Interviewer: The target is a pullulanase from Salinimonas, possibly just one domain of it: MAGCSSSSVVNQLPGMNSSPSIEFSKLYLRGVFNWWEASAPYRLNEGDEGWYTDIELIADGQPYDFKVSDKVWTPAQTCGAKYQGQHVVALDTVFLVCGSDAQNLQFTPTTTDTYRFTFASASGNEIRLTITRTPD

The starting design is a 91-residue minibinder: SLARQRRLQALAVRFDRRFQRAVREGASARVKEELMEEFIEEVRGFDPGIAEEVEDFFREVRRRYRLDDRFDLLAILEEFRDFMRRVLRRQ

Co-folded model of the target and the binder:
């Protein structure tokens, strides 16, 4: 039995087909809204509902493409859409895949505001995402 | 502060997206210049000192690049992002 991941040797052993656990404390929200950089204002912070960051988004009718990942785009620490351009709807919980197959997510804010992106553990190589608006 | 970095980042990305749209739509040089002026004024309301730096940046790129050449326009955007990253790191 061979692993299908291009960069993971862990997937090649029988019964050891698992990815490293997600290190949320080393992750950044990366996307169009910050030119895909891993910068301090976009680092995830630990909170009661999961790991979060608050960002300002200007509603201009265009989606913001994004992922979550560490500073160096480690495949196992990169999480995103299961298919290219999956839209996230505010208040809905969306499950993201972590690995080399993670694709861009899209979020289109309806109002210019501060939005909280909250990430939390899920099963397997997936994590959860919820986007909420935090007005004022 | 992080709040200032977030706000300035949002303004810069808004300009970037509007400029890219103008490029895709084949907008005139005047329209692109108007976008530059609008961004300067938005930044002036945020921080007049930064607005002066932005004004100097646009003056320099307008001297070096053509606003009717797609490759020059892509270069302007790349330099704009680099310039704004440097400004943001100082906040």
């Amino acid at each position: 039995m061979a692993g299908c991941s291009s960069s993971s040797v862990v997937n090649q052993l029988p019964g050891m087909n698992s990815s490293p656990s997600i290190e949320f404390s080393k992750l950044y929200l990366r996307g169009v809204f910050n030119w895909w950089e891993a910068s301090a204002p976009y680092r995830l912070n630990e909170g009661d509902e999961g790991w979060y960051t608050d960002i300002e988004l200007i509603a201009d009718g265009q989606p913001y493409d994004f992922k979550v990942s560490d500073k160096v785009w480690t495949p196992a620490q990169t999480c995103g859409a299961k298919y290219q351009g999956q839209h996230v709807v505010a208040l809905d919980t969306v499950f993201l895949v972590c690995g080399s197959d993670a694709q861009n997510l899209q979020f289109t804010p309806t109002t210019t505001d501060t939005y909280r992106f909250t990430f939390a553990s899920a099963s397997g190589n997936e994590i959860r995402l919820t986007i909420t608006r935090t007005p004022d | 502060s992080l709040a200032r970095q977030r706000r300035l980042q949002a303004l810069a990305v808004r300009f970037d997206r509007r400029f890219q749209r103008a490029v895709r739509e084949g907008a005139s040089a005047r329209v692109k210049e108007e976008l530059m002026e609008e961004f300067i004024e938005e930044v002036r309301g945020f921080d007049p000192g930064i607005a002066e730096e932005v004004e100097d940046f646009f003056r320099e790129v307008r001297r070096r690049y053509r606003l009717d050449d797609r490759f020059d326009l892509l270069a302007i955007l790349e330099e704009f992002r680099d310039f704004m990253r440097r400004v943001l790191r100082r906040q």

How does it sit?

Designer: All the structures and binding outcomes here are computational predictions, not experimental measurements. The binder's helix 1 lies across a site made mostly of loops, running from the target's Pro41 past Glu56 and Ile58 to Asp60 and Tyr64. Helix 4 joins it around the target's Trp35 and also reaches Glu37. This design is our first reference, the one each trial is built from and compared with.

Interviewer: The first trial is R6I/Q9L/L11M. What do those binder residues touch?

Designer: Arg6 hydrogen-bonds to the target's backbone at Pro41 and Asp54, Gln9 rests on its Asn34 and Trp35, and Leu11 grazes its Ile58. The modelled interaction gets much weaker. Ile6 and Leu9 find other packing, including the target's Tyr42, but isoleucine's side chain cannot make those hydrogen bonds, which may be the cost.

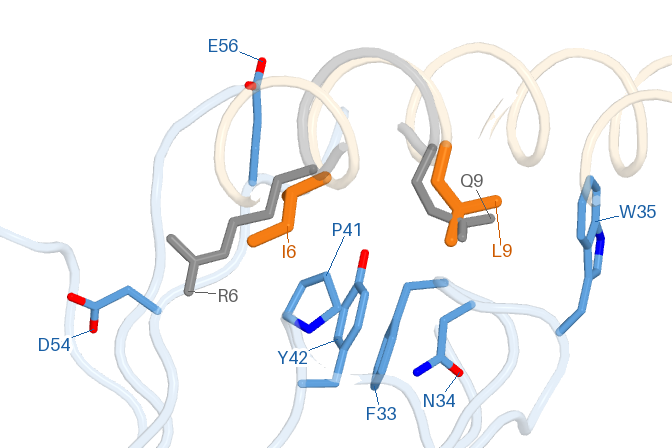
R6I and Q9L near the target's Trp35, Pro41 and Asp54, with old side chains gray, new ones orange and target residues blue. In every panel, a dashed line is a polar contact in that particular model; the text goes by what most predictions agree on, which may be fewer bonds.

Interviewer: What about R17Y/F80Y/R85Q?

Designer: Arg17 forms a salt bridge with the target's Asp60 and hydrogen-bonds to its backbone at Gln62 and Pro63. Phe80 and Arg85 lie against the target's Trp35, with Arg85 also pairing with Glu37. The calculation strongly disfavors this set. Tyr17 only packs against Gln62, Tyr80 hardly reaches Trp35, and Gln85 offers Glu37 a neutral hydrogen bond. The lost charge pairs probably matter.

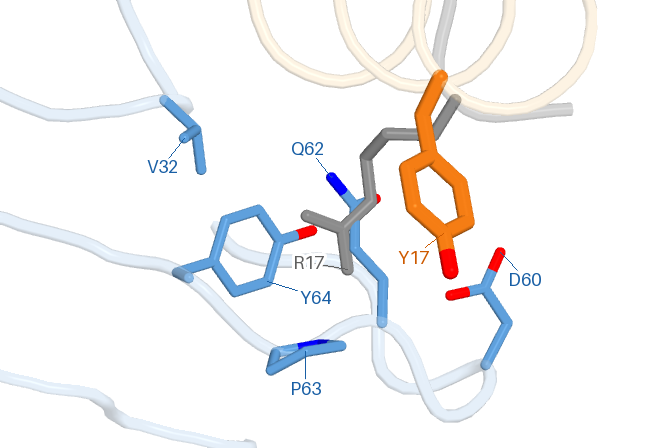
R17Y beside the target's Asp60, Gln62 and Pro63.

Interviewer: And A10K/R17Q/L88G?

Designer: Besides Arg17, this changes Ala10, which sits on the target's Glu56 and Ile58, and Leu88, which brushes its Trp35. It is heavily disfavored by the calculation. No reliable binding arrangement emerges, so there are no new contacts to interpret.

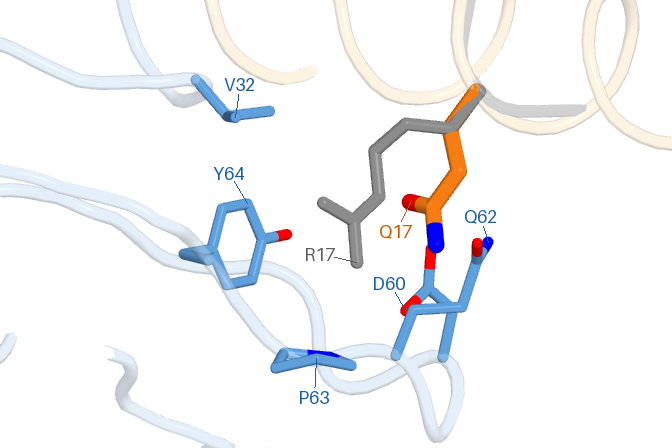
R17Q laid onto the earlier design's pose, near the target's Asp60 and Gln62.

Interviewer: How does R14V/D16Y/R17Q fare?

Designer: Arg14 leans on the target's Ile58, Asp16 hydrogen-bonds to its Trp35, and Arg17 holds its Asp60 loop. Predicted binding falls sharply. Val14 and Tyr16 still pack, but the bond to Trp35 disappears and Gln17 only skims the loop. The binder's Arg18 picks up Asp60, apparently without making up the loss.

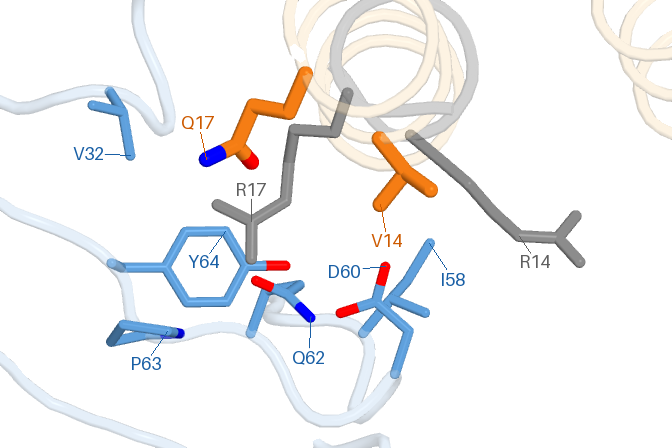
R17Q and R14V by the target's Ile58, Asp60 and Tyr64.

Interviewer: What happens with Q5Y/Q9L/A12L?

Designer: Gln5 touches the target's Pro41, while Gln9 and Ala12 both meet its Trp35. The modelled interaction is far weaker, and the binder has no dependable placement. Leucine at 12 might crowd the tryptophan, but that is a guess.

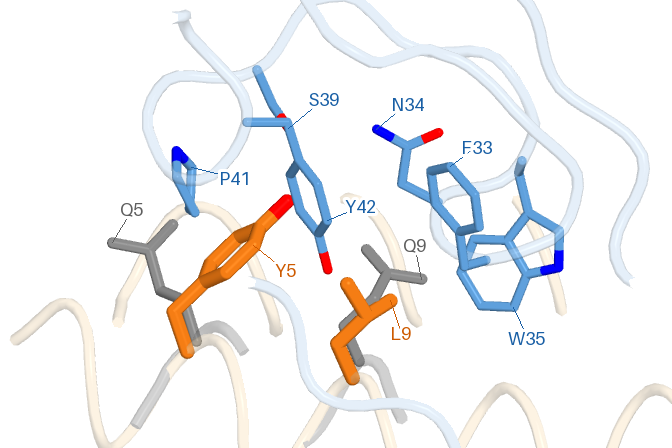
Q9L and Q5Y laid onto the earlier design's pose, near the target's Trp35 and Pro41.

Interviewer: Take R6K/A10Q/R17E.

Designer: Arg6 and Arg17 bond to the target's backbone, and Ala10 lies between them on its Glu56 and Ile58. The calculation goes strongly against the combination, again with no trustworthy pose. Glutamate at 17 would face the target's Asp60, so repulsion is plausible.

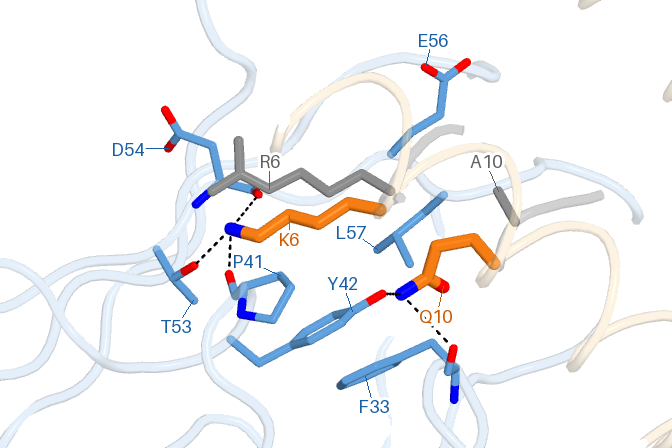
R6K and A10Q with the target's Pro41, Asp54 and Glu56.

Interviewer: What does R6H/Q9Y/L11F do?

Designer: It replaces Arg6 at the target's Pro41 and Asp54, Gln9 at its Asn34 and Trp35, and the peripheral Leu11. The modelled interaction gets weaker. Tyr9 adds hydrogen bonds to the target's Glu37 and Ser39, while Phe11 makes no lasting contact. His6 keeps the bond to Pro41 but loses Asp54, perhaps because it is too short.

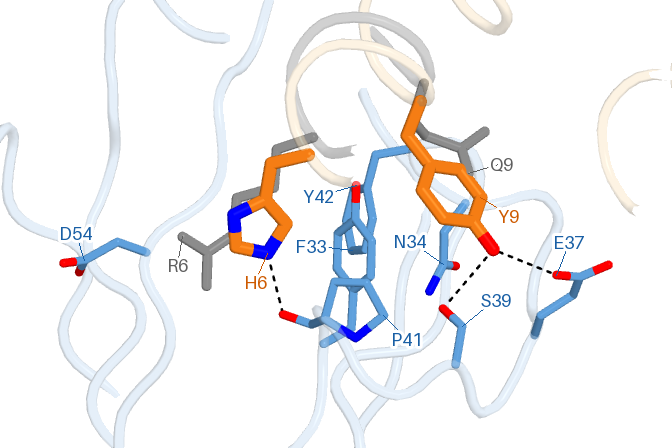
Q9Y and R6H near the target's Glu37, Ser39 and Pro41.

Interviewer: And Q9Y/V13I/R85N?

Designer: Gln9 borders the target's Trp35, Val13 nestles against its Val32, Phe33 and Trp35, and Arg85 pairs with its Glu37. This is disfavored by the calculation. Tyr9 packs broadly, but Ile13 loses Val32 and Asn85 gives up the salt bridge. Either loss could contribute.

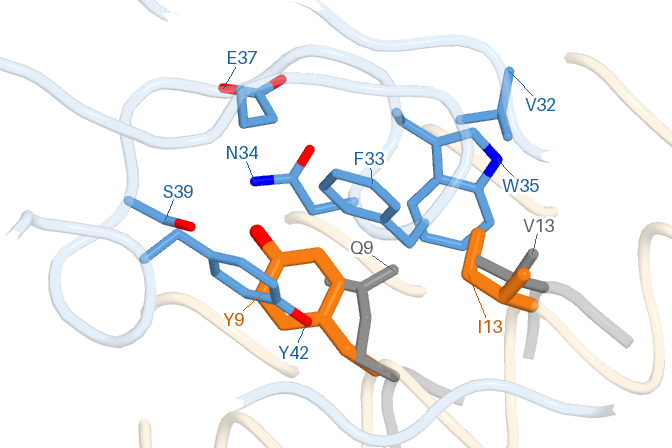
Q9Y and V13I around the target's Val32, Phe33 and Trp35.

Interviewer: How about R7Y/R17L/R81N?

Designer: Arg7 and Arg17 form salt bridges with the target's Glu56 and Asp60, and Arg81 flanks its Trp35. The predicted interaction weakens greatly, leaving no credible pose. Removing so much positive charge opposite an acidic surface is a likely cause.

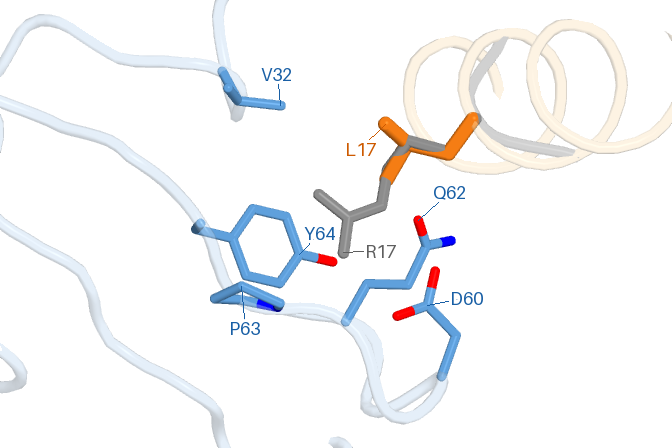
R17L laid onto the earlier design's pose, by the target's Asp60 and Tyr64.

Interviewer: What comes of L2H/Q9Y/M84L?

Designer: Leu2 covers the target's Ala40 and Pro41, and Gln9 and Met84 touch its Trp35. The modelled interaction is essentially unchanged, so the reference stays. His2 and Leu84 preserve the packing, and Tyr9 hydrogen-bonds to the target's Glu37. Tyrosine seems tolerable at 9, which points toward the accompanying mutations in its earlier setbacks.

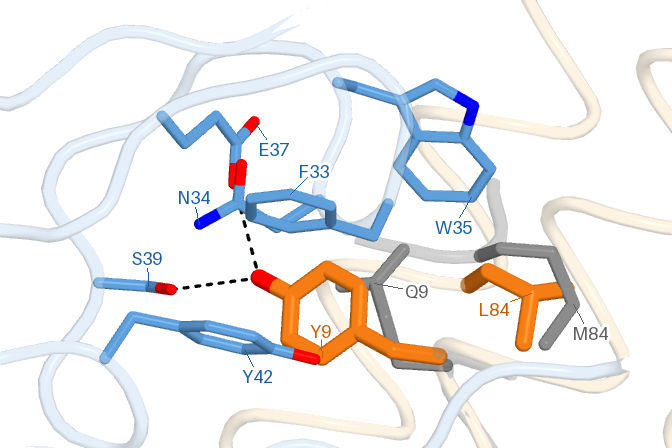
Q9Y and M84L around the target's Trp35 and Glu37.

Interviewer: And A10V/R14M/R85A?

Designer: Ala10 and Arg14 share the target's Ile58, and Arg85 meets its Trp35 and Glu37. The calculation disfavors the change. Val10 and Met14 keep the same partners, whereas Ala85 scarcely reaches its own. The missing salt bridge is again a suspect.

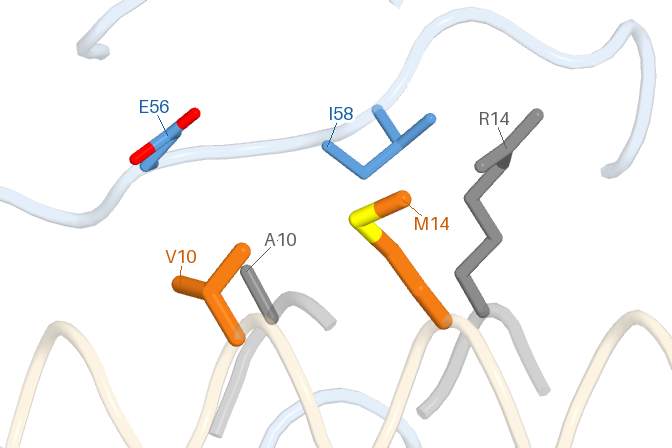
A10V and R14M against the target's Glu56 and Ile58.

Interviewer: What about R6K/A12S/R14H?

Designer: Arg6 bonds to the target's backbone at Pro41 and Asp54, Ala12 touches its Trp35, and Arg14 its Ile58. The modelled interaction gets stronger, and this becomes the reference, carrying all three mutations forward. Lys6 keeps the Asp54 bond and packs against Pro41, while Ser12 and His14 retain their predecessors' partners. The contacts don't clearly explain the gain, though R6K alone is unlikely to account for its earlier combination's collapse.

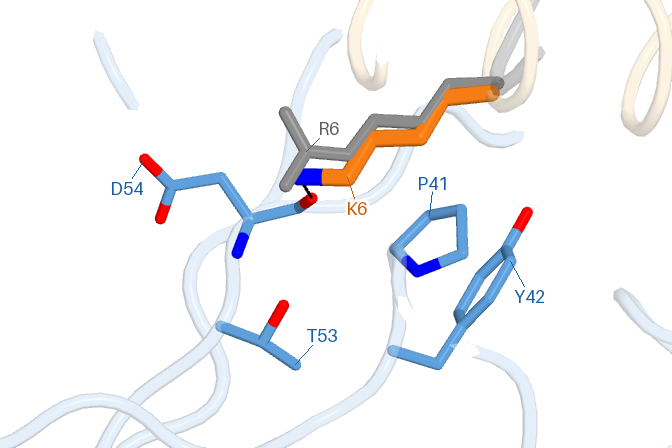
R6K beside the target's Pro41, Tyr42 and Asp54.

Interviewer: From there, what does Q5F/Q9M/A10T do?

Designer: Gln5 touches the target's Pro41, Gln9 its Asn34, Trp35 and now Tyr42, and Ala10 just its Glu56. The calculation favors this trial, so these mutations also join the reference. Phe5 spreads over the target's Ser39, Pro41 and Tyr42, and Met9 stays on Asn34 and Trp35. Thr10 hydrogen-bonds to the Glu56 backbone and reaches Ile58, while Lys6 regains the Pro41 bond. Aromatic packing and a small, well-placed hydroxyl may both help, but neither is isolated.

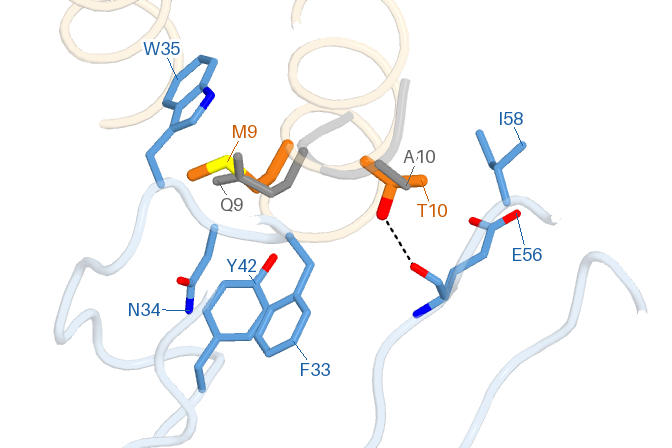
Q9M and A10T near the target's Trp35, Glu56 and Ile58.

Interviewer: How does S12G/D16L/R81Y compare?

Designer: All three old residues touch the target's Trp35, with Asp16 hydrogen-bonding to it. Predicted binding is much weaker. Tyr81 gains a bond to the target's Glu37, but Leu16 only packs, and Gly12 and the binder's Phe80 lose contact. The tryptophan's enclosure probably loosens, and glycine may also destabilize the helix.

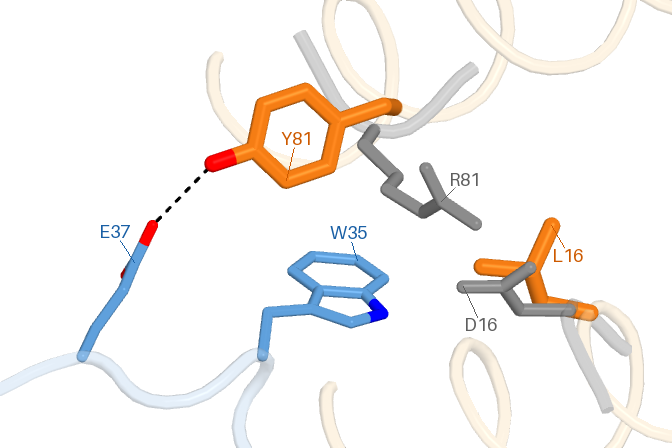
R81Y and D16L by the target's Trp35 and Glu37.

Interviewer: And R17E/R81Q/M84G?

Designer: Arg17 grips the target's Asp60 loop, and Arg81 and Met84 flank its Trp35. This is strongly disfavored by the calculation. The binder shifts, Glu17 merely grazes the target's Val32, and Gly84 loses Trp35, though Gln81 keeps it. Reversed charge and lost packing could both be responsible.

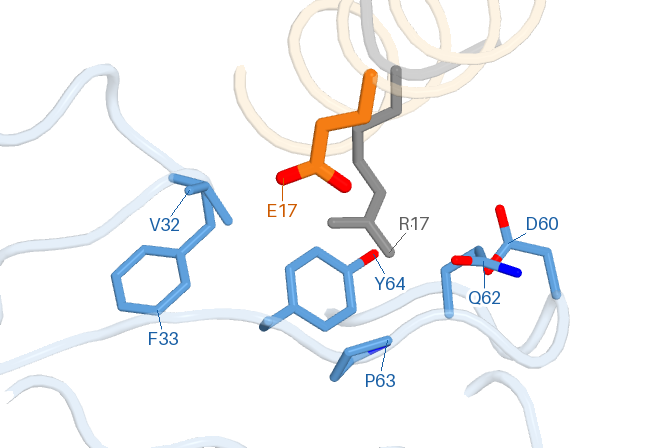
R17E near the target's Val32, Asp60 and Gln62.

Interviewer: What happens with R7W/R24E/F80M?

Designer: Arg7 pairs with the target's Glu56, Arg24 now hydrogen-bonds to its Gln62, and Phe80 lies on its Trp35. The modelled interaction weakens. Trp7 packs against the target's Glu56 and Ile58, Glu24 has no stable partner, and Met80 hardly meets Trp35. The new packing apparently cannot offset those losses.

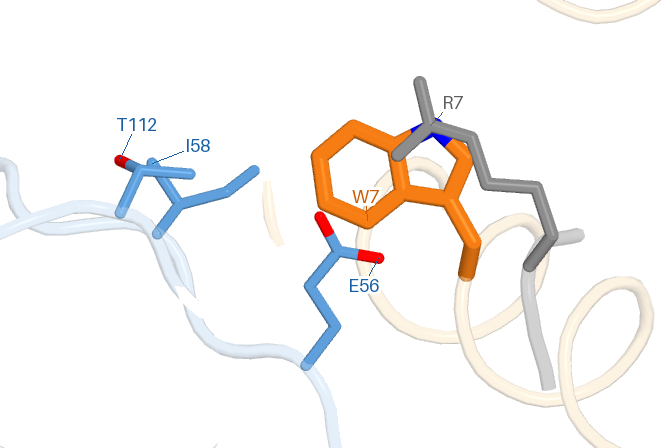
R7W beside the target's Glu56, Ile58 and Thr112.

Interviewer: And K6Y/R17N/F80S?

Designer: Lys6 bonds to the target's backbone at Pro41 and Asp54, Arg17 holds its Asp60 loop, and Phe80 contacts its Trp35. The calculation disfavors this by a wide margin. Tyr6 keeps Pro41 but loses Asp54, Asn17 falls short of Asp60, and Ser80 leaves Trp35. Contacts thin out across the site, which likely explains the drop.

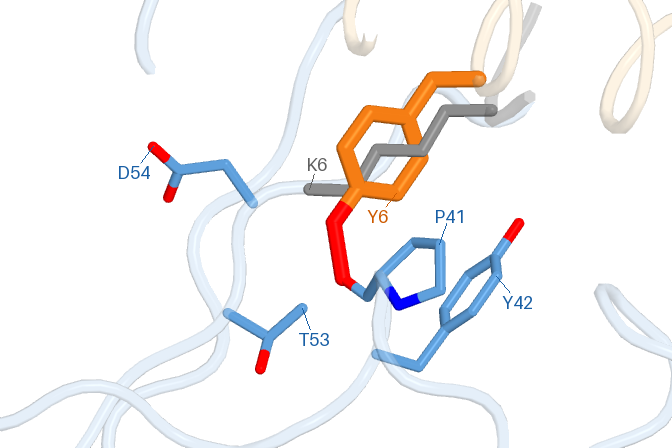
K6Y near the target's Pro41, Tyr42 and Asp54.

Interviewer: What about F5W/V13S/D16N?

Designer: Phe5 covers the target's Ser39, Pro41 and Tyr42, Val13 fits against its Val32, Phe33 and Trp35, and Asp16 bonds to that tryptophan. The modelled interaction becomes far weaker. Trp5 loses Ser39. Ser13 bonds to the Phe33 backbone but abandons Val32 and Trp35, and Asn16 loses the hydrogen bond. A nonpolar side chain at 13 and a carboxylate accepting the indole NH probably suit this patch better.

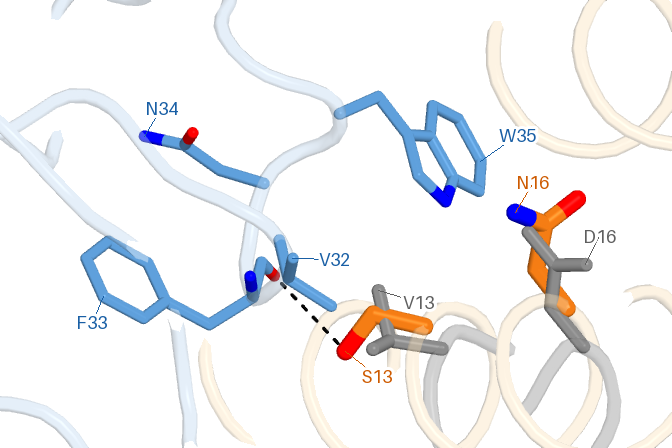
V13S and D16N around the target's Val32, Phe33 and Trp35.

Interviewer: Which design comes out best overall?

Designer: The one carrying Q5F/R6K/Q9M/A10T/A12S/R14H, with a confidently modelled interface and much stronger predicted binding than the start: SLARFKRLMTLSVHFDRRFQRAVREGASARVKEELMEEFIEEVRGFDPGIAEEVEDFFREVRRRYRLDDRFDLLAILEEFRDFMRRVLRRQ

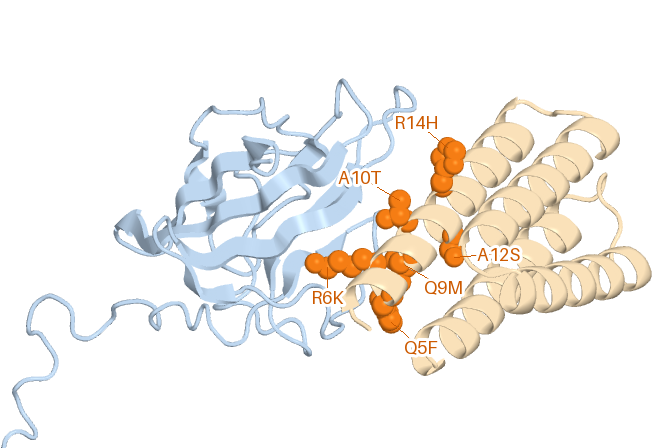
The whole final complex, with the target pale blue, the binder pale orange and side chains that differ from the start as orange spheres.

Interviewer: So what does this target want from a binder?

Designer: Mutations always come in groups, so the preference at any single position is an inference. The predictions favor enclosing the target's Trp35 with the binder's Met9, a small residue at 12, Val13, Asp16 as a hydrogen-bond acceptor, and the substantial side chains of Phe80, Arg81 and Met84, with leucine tolerated at 84.

They also favor positive charge opposite the target's acids: Arg7 at Glu56, Arg85 at Glu37 and especially Arg17 at Asp60, since every trial replacing Arg17 is strongly disfavored. Around the target's Pro41, they favor Phe5 for packing and a long donor such as Lys6 that also reaches the Asp54 backbone. Thr10 supplies a compact donor for the target's Glu56 backbone, with His14 resting on Ile58.

The changes to avoid, on these predictions, are long side chains at 10, replacing Asp16, stripping packing from the target's Trp35, and trading salt bridges or backbone hydrogen bonds for bulk alone.